Side-chain swaps in a minibinder against a Gcp-like domain-containing protein

The target is a Gcp-like domain-containing protein.

Target sequence: MIFIINTATQGATSVALIKGDSFYKKTVAGKESGKILVLLDNLLKKVKAKKEDLTGVVVVSGPGPFTSVRQGVVVANALARLLNIPIIGVRAEEFNLDKKSVADYEAKLKKVKAGKIVLPFYDREPNITKPKVSI

Starting minibinder sequence: SEEEDVLDLLLKFMEILIEAVDSGDSFEDVRKRFLKKIKKFKSRLSKKDMKKLKEIFELIQELR

Co-folded model of the target and the binder:
């Protein structure tokens, strides 16, 4: 079962849960990272599944609104890390939520080891002044 | 189950870290508040769980 995150659309948060051949989708207004995990929890309840049943994460890496893309990519990477499952990035212009595209995403996820990260697609220079902080 | 309770706790802490960084606070201030919030629960978290949270915080700093 794979989880798909798309925050690359202005003013909207879209998620999908793919269970077998079934697509469970939700789109809400807003761009807060907390909405993604709430939507995941709601979709999991709808299909009577647990977070441990996820086998991969797909995230739209951009381009798109800077803050929204970052939030989606960060949540996707963090979720995949906590669950120890693979993650892939898909560019906004190549992203489709159909049976063929999802089959391609599932095939790509099988080739990726857990622990790899997806970087957001920015058209922007790196931050050069940020100190490194550890917890 | 107890494993599910720990996973839900880790996801909750992940949300706190992401929201705190998104607020524009300094990473030092976020670190201080985060460590204060997890203090009561630290005995439930293994060294492996803490390592995952540290890696997520570092990832957030890198991806900002």
């Amino acid at each position: 079962m794979i989880f798909i995150i798309n925050t690359a659309t202005q003013g909207a948060t879209s998620v999908a849960l793919i269970k077998g051949d079934s697509f469970y989708k939700k789109t809400v207004a807003g761009k807060e990272s907390g909405k993604i995990l709430v939507l995941l929890d709601n979709l999991l309840k709808k299909v009577k599944a647990k977070k441990e049943d996820l086998t991969g994460v797909v995230v739209v890496s951009g381009p798109g609104p800077f803050t929204s893309v970052r939030q989606g990519v960060v949540v996707a990477n963090a979720l995949a890390r906590l669950l120890n499952i693979p993650i892939i990035g898909v560019r906004a212009e190549e992203f489709n939520l159909d049976k063929k595209s999802v089959a391609d995403y599932e095939a790509k996820l099988k080739k990726v080891k857990a622990g790899k990260i997806v970087l957001p697609f920015y058209d922007r220079e790196p931050n050069i002044t940020k100190p490194k902080v550890s917890i | 189950s107890e494993e599910e309770d720990v996973l839900d706790l880790l996801l909750k802490f992940m949300e706190i870290l992401i929201e705190a960084v998104d607020s524009g606070d300094s990473f030092e201030d976020v670190r201080k508040r985060f460590l204060k919030k997890i203090k009561k629960f630290k005995s439930r978290l293994s060294k492996k769980d803490m390592k995952k949270l540290k890696e997520i915080f570092e990832l957030i700093q890198e991806l900002r």

All structures and binding effects described here are computed, and none has been measured experimentally.

1. Swapping I56T and E58Y into the starting design, the initial parent sequence, reduces predicted binding. In binder helix 3, Ile56 rests against target Ala78 and Leu82, while Glu58 has no stable contact. The candidate cannot be placed reliably, but a smaller, more polar threonine plausibly suits that nonpolar patch less well.

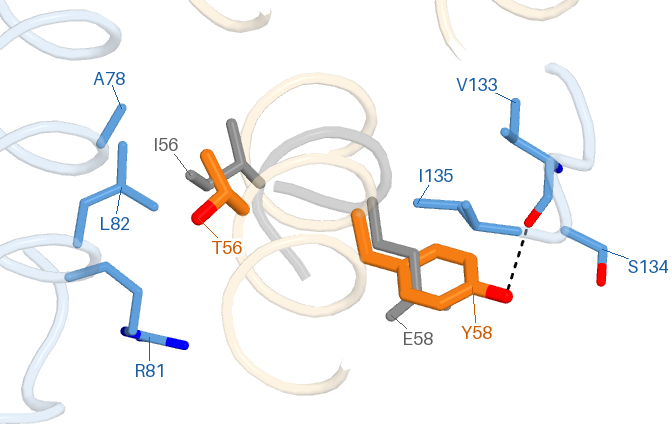
I56T and E58Y near target Ala78, Leu82 and Val133, with old side chains gray, new ones orange and target residues blue. In every panel, a dashed line is a polar contact in that particular model; the text follows the consensus of the predictions, so the two can differ.

2. With E28D and L59V, the candidate ranks worse. Binder Leu59 lies against target Asn77 and Ile117, whereas Glu28 in binder helix 2 has no consistent partner. Valine may be too short to fill the leucine's place, although the new binding geometry is uncertain.

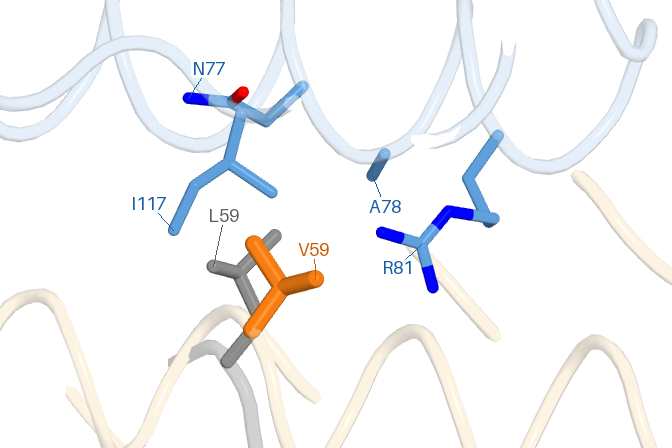
L59V beside target Asn77, Arg81 and Ile117.

3. I18V with F27L leaves predicted binding essentially unchanged, and the parent sequence is kept. In binder helix 1, Val18 preserves the isoleucine's contacts with target Val74 and Val75, suggesting that this patch accepts a smaller aliphatic group. Binder Leu27 reaches target Val133, which Phe27 does not steadily engage, without evident net benefit.

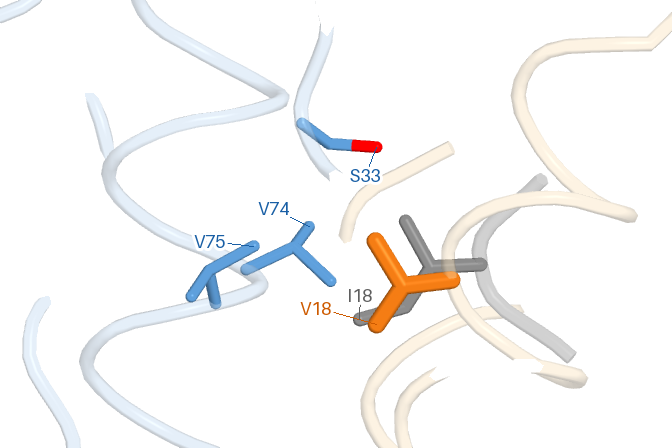
I18V beside target Val74 and Val75.

4. E55K and Q61Y are predicted to diminish binding sharply. In the parent sequence, Glu55 forms a salt bridge with target Arg81, and Gln61 has no lasting contact. No dependable pose emerges, but reversing the charge at position 55 could turn attraction into repulsion.

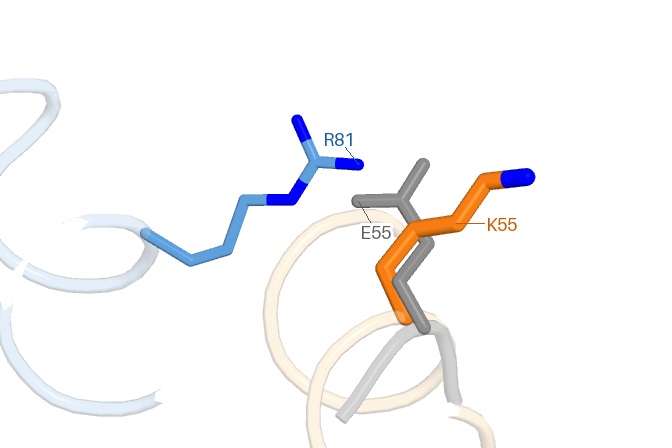
E55K opposite target Arg81.

5. The candidate carrying F27Y and E58T ranks worse. Neither binder Phe27 nor Glu58 steadily engages the target, and the candidate's placement is unresolved, so the contacts do not explain the loss.

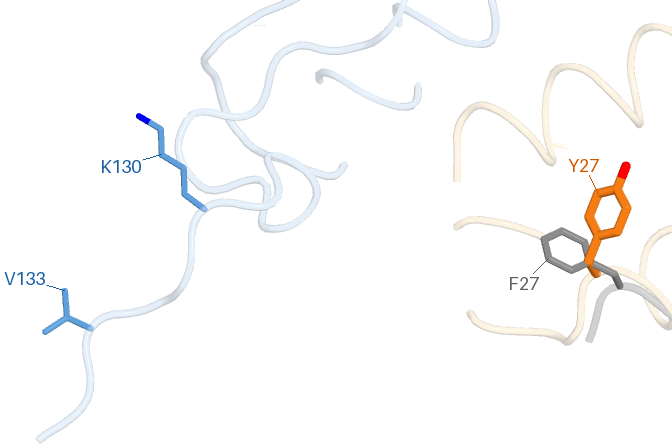
F27Y near target Lys130 and Val133.

6. Predicted binding is reduced by L10M with E55I. Binder Leu10 sits against target Leu82, and binder Glu55 pairs with target Arg81. Isoleucine cannot form that salt bridge, a plausible cost, but without a reliable pose the methionine's part remains unknown.

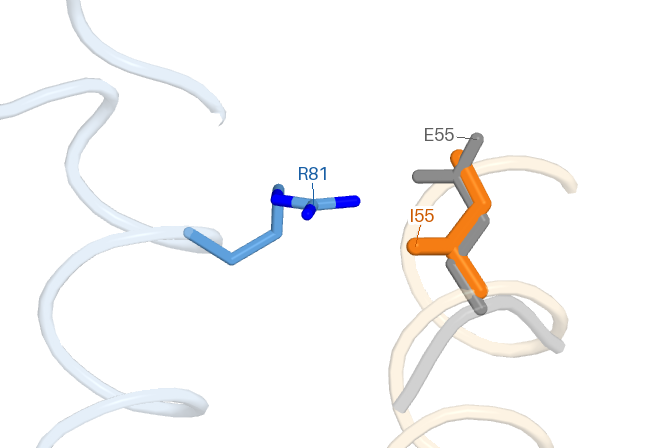
E55I opposite target Arg81.

7. I56Y with F57V ranks far worse. Binder Ile56 fits against target Ala78 and Leu82, where a bulky tyrosine may lack room. Binder Phe57 has no stable target contact, though it could support the binder's own fold. The modelled complex is too uncertain to check either idea.

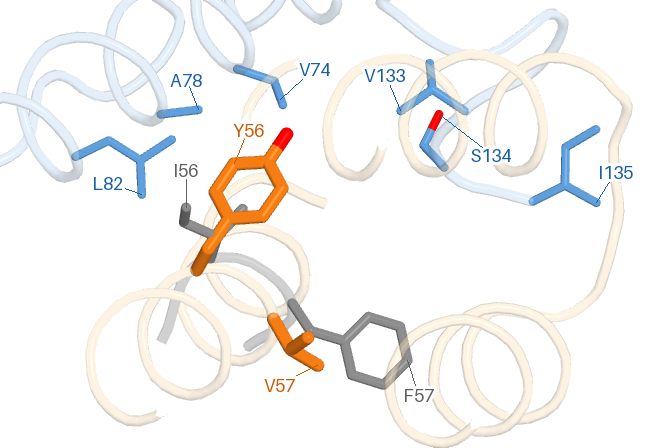
I56Y and F57V near target Val74, Ala78, Leu82 and Ile135.

8. Combining F57L and Q61K reduces predicted binding. Both sites are in binder helix 3 and lack persistent target contacts in the parent sequence. The candidate has no trustworthy pose, leaving the result unexplained.

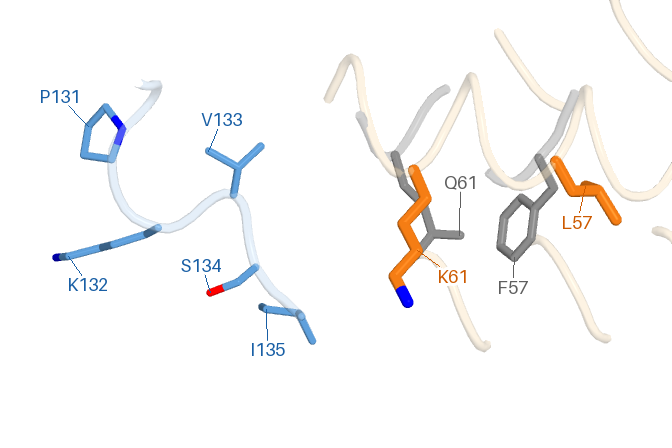
F57L and Q61K near target Pro131 through Ile135.

9. Predicted binding is greatly reduced with I18H and F57M. Binder Ile18 covers target Val74 and Val75, while binder Phe57 has no regular partner. The new contacts are unresolved. Since valine is tolerated at position 18 in candidate 3, histidine's polar ring may be a poor match for this patch, although F57M could contribute.

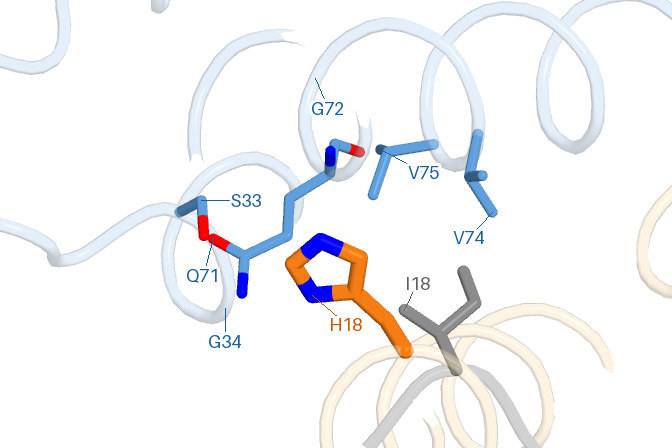
I18H near target Gln71, Val74 and Val75.

10. R31K and E55T give a candidate that ranks worse. Binder Arg31 has no firm target contact, and threonine cannot reproduce the salt bridge from binder Glu55 to target Arg81. The pose is again uncertain. Losing this charge pair would also fit candidates 4 and 6, though each includes another swap.

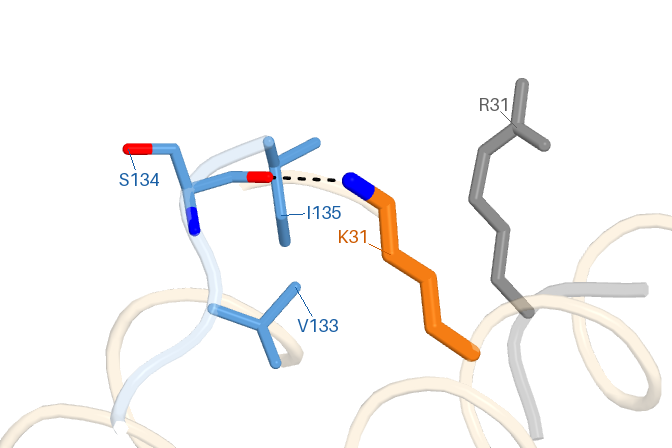
R31K near target Val133, Ser134 and Ile135.

11. L11F and E15S are predicted to boost binding greatly, and this candidate becomes the parent sequence. In binder helix 1, Leu11 contacts target Lys51 and Leu82; Phe11 keeps these and extends to target Leu79 and Leu83. Binder Ser15 only grazes target Leu37, against which Glu15 was packed. The aromatic ring probably fills the leucine-rich surface more completely, and removing a charge beside Leu37 may also help, but the two effects are not separated.

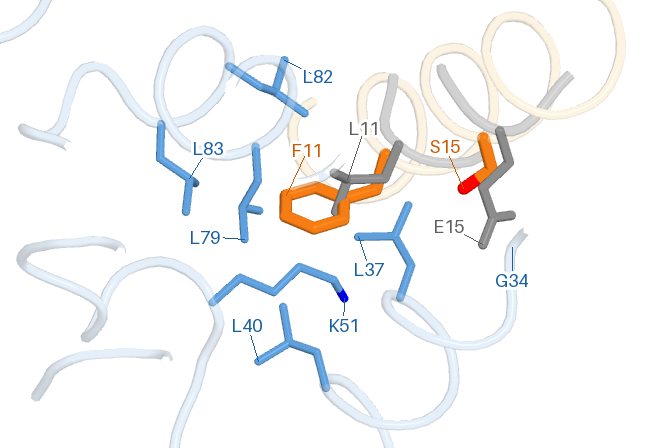
L11F and E15S among target Leu37, Lys51, Leu79, Leu82 and Leu83.

12. D22E with L53H ranks far worse than the new parent sequence. Binder Asp22 hydrogen-bonds to target Ser33 and forms a salt bridge with target Arg70, while binder Leu53 just brushes target Ile135. The candidate cannot be positioned with confidence. A longer glutamate might misalign the polar contacts, or histidine might disturb the packing of helix 3.

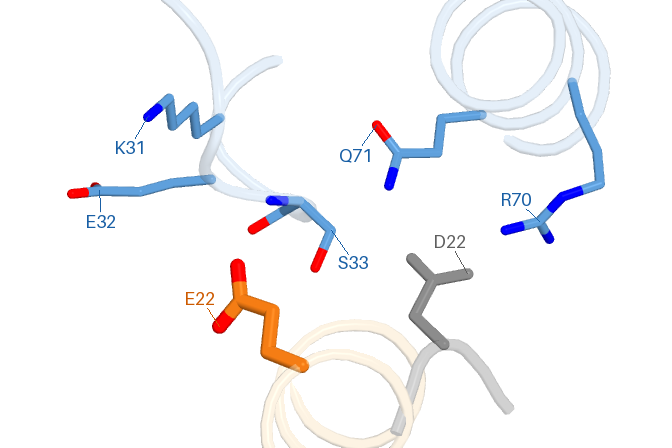
D22E overlaid on the parent sequence's pose, near target Ser33, Arg70 and Gln71.

13. R31Y and E62K reduce predicted binding. Binder Arg31 lies along target Val133 and Ile135 and hydrogen-bonds to the backbone of target Ser134; Tyr31 retains none of this. Binder position 62 trades faint contacts with target Ile128 and Lys132 for a faint one with Ile117. Binder Phe27, Phe34 and Lys54 also release the target's C-terminal tail, which may outweigh new packing between binder Lys52 and target Leu82.

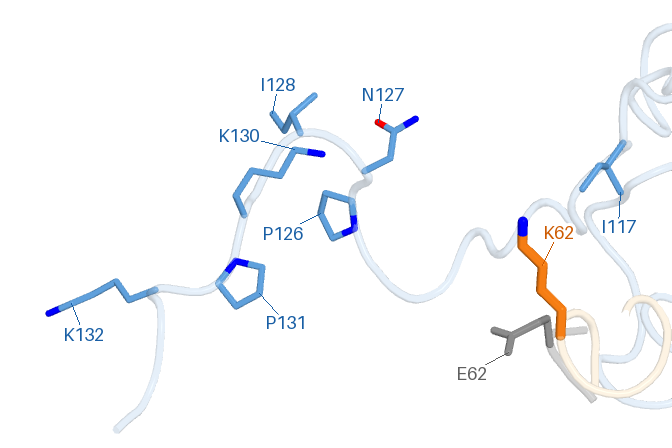
E62K near target Ile117, Ile128 and Lys132.

14. Predicted binding is about unchanged with L10Q and E28D, so neither is carried forward. Binder Gln10 still rests on target Leu82, suggesting that this site tolerates some polarity, and binder Asp28 gives up a marginal contact with target Val133. Gains elsewhere, including binder Phe11 against target Leu40, may offset lost packing on Val133 and the lost salt bridge from binder Asp22 to target Arg70.

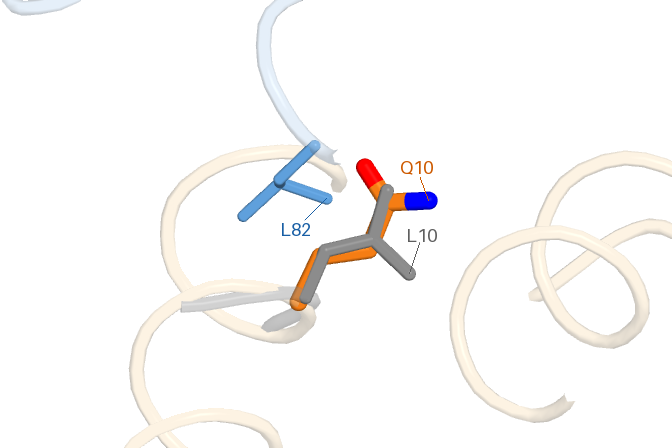
L10Q beside target Leu82.

15. The candidate with D22S and Q61N ranks worse. Binder Ser22 lacks the aspartate's bonds to target Ser33 and Arg70 and only skims Gln71. Binder Asn61 loses the glutamine's packing and backbone hydrogen bond with target Val133, and the salt bridge from binder Glu55 to target Arg81 also disappears. Both shorter side chains seem to surrender contacts with little in return.

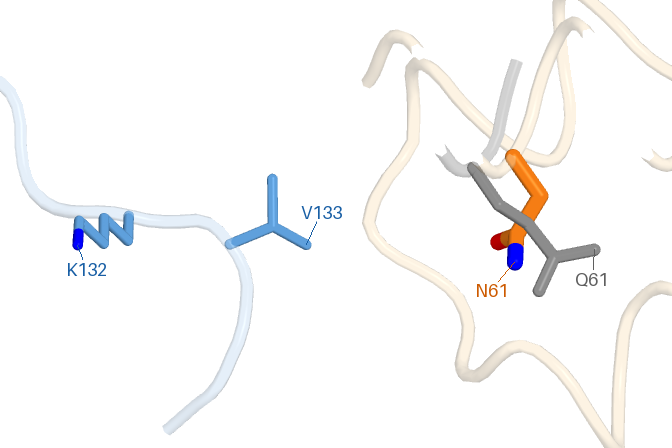
Q61N near target Lys132 and Val133.

16. With D22L and R64Q, predicted binding is improved, and both swaps join the parent sequence. Binder Leu22 exchanges the aspartate's polar bonds for packing against target Gln71. At the binder's C terminus, Arg64 lightly touches target Arg70, and Gln64 lightly touches Val74 as well. Binder Ile18 gains target Ala78, and binder Lys52 shifts its hydrogen bond from the backbone of target Leu82 to that of Arg81. Packing at position 22 may compensate for the salt bridge, while removing a positive charge near Arg70 may ease repulsion.

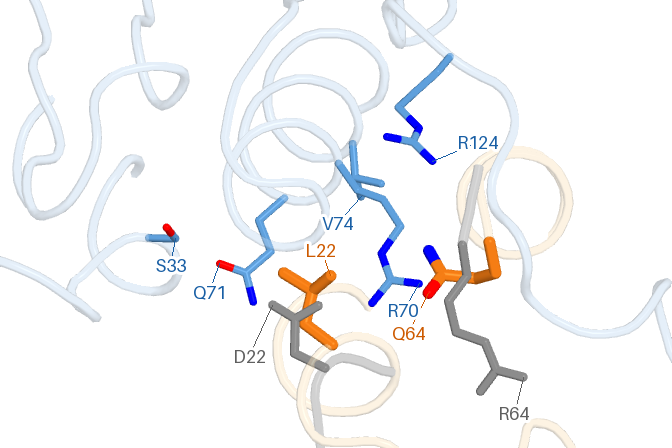
D22L and R64Q near target Ser33, Arg70, Gln71 and Val74.

17. S15W and L22Y are predicted to diminish binding. Binder Trp15 presses on target Leu37, which serine scarcely reaches, and binder Tyr22 adds target Val74 to the Gln71 contact. However, binder Lys52 stops packing against target Arg81 and Leu82, and its hydrogen bond returns to the Leu82 backbone. The large rings may shift the binder, gaining local contact at the expense of fit elsewhere.

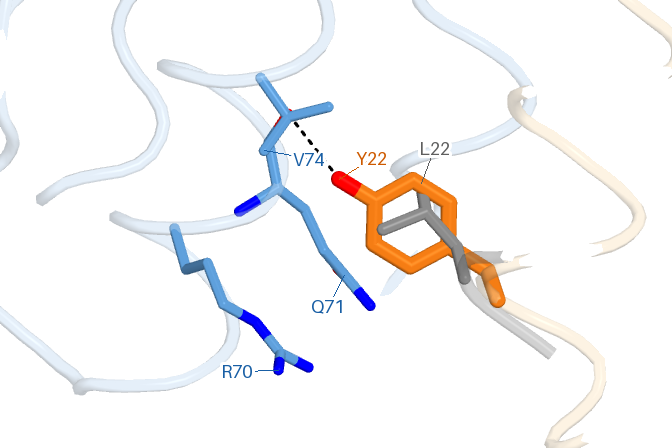
L22Y beside target Arg70, Gln71 and Val74.

18. M50V with E62Q ranks worse. Binder position 50 has no stable target contact before or after, and position 62 remains in glancing contact with target Ile117. The interface offers no explanation for the decline.

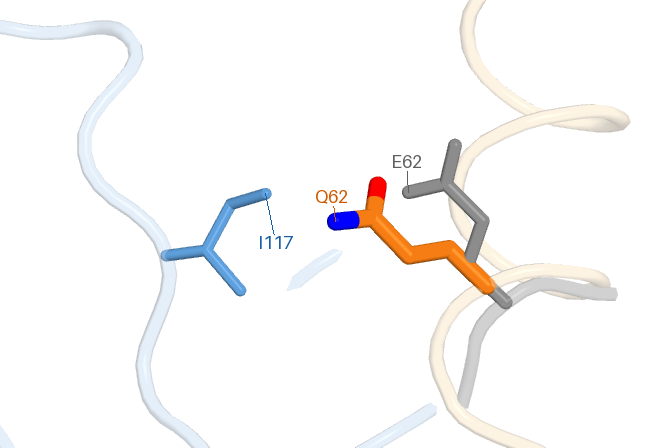
E62Q near target Ile117.

19. Predicted binding is reduced by K52R and L59V. Binder Lys52 lies against target Arg81 and Leu82 and hydrogen-bonds to the Arg81 backbone, whereas Arg52 directs both kinds of contact to Leu82 alone. Binder Leu59 spans target Asn77, Arg81 and Ile117, but Val59 keeps only Ile117. Despite new contacts from binder Ile56 and Leu63, valine's shorter reach is a plausible cost, consistent with candidate 2, although neither candidate isolates it.

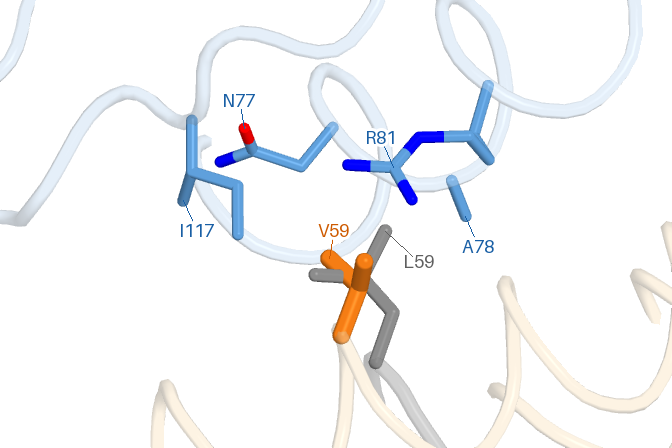
L59V among target Asn77, Ala78, Arg81 and Ile117.

The best design overall is candidate 16, which carries L11F, E15S, D22L and R64Q. It ranks far better than the starting design, and its interface is predicted with confidence.

Final sequence: SEEEDVLDLLFKFMSILIEAVLSGDSFEDVRKRFLKKIKKFKSRLSKKDMKKLKEIFELIQELQ

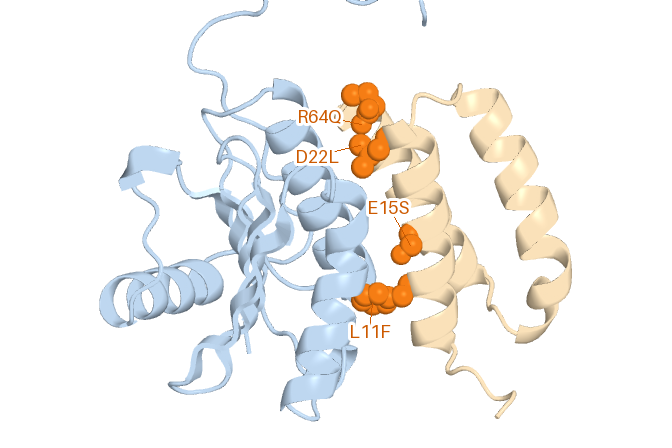
The final complex, with the target pale blue, the binder pale orange and side chains that differ from the start shown as orange spheres.

The predictions favor a largely nonpolar face on binder helices 1 and 3, although paired swaps make each positional preference an inference. On helix 1, they favor an aromatic Phe11 against target Leu79, Leu82 and Leu83, together with a small, neutral residue at position 15. They also favor isoleucine or valine at binder position 18, over target Val74 and Val75, and leucine at position 22, against target Gln71. Binder Leu7, Leu10 and Met14 extend this face, and binder Asp8 pairs with target Lys51.

On helix 3, the modelled interface rests on binder Lys52 and Ile56 against target Arg81 and Leu82, binder Leu59 across target Asn77, Arg81 and Ile117, and binder Ile60 and Leu63 over target Val74, followed by a neutral Gln64. Binder Glu55 appears worth keeping, since every candidate replacing it ranks worse, although its salt bridge is not among the final contacts. The predictions disfavor candidates with histidine at binder position 18, a positive charge at 55, threonine or tyrosine at 56, valine at 59, or bulky rings at both 15 and 22.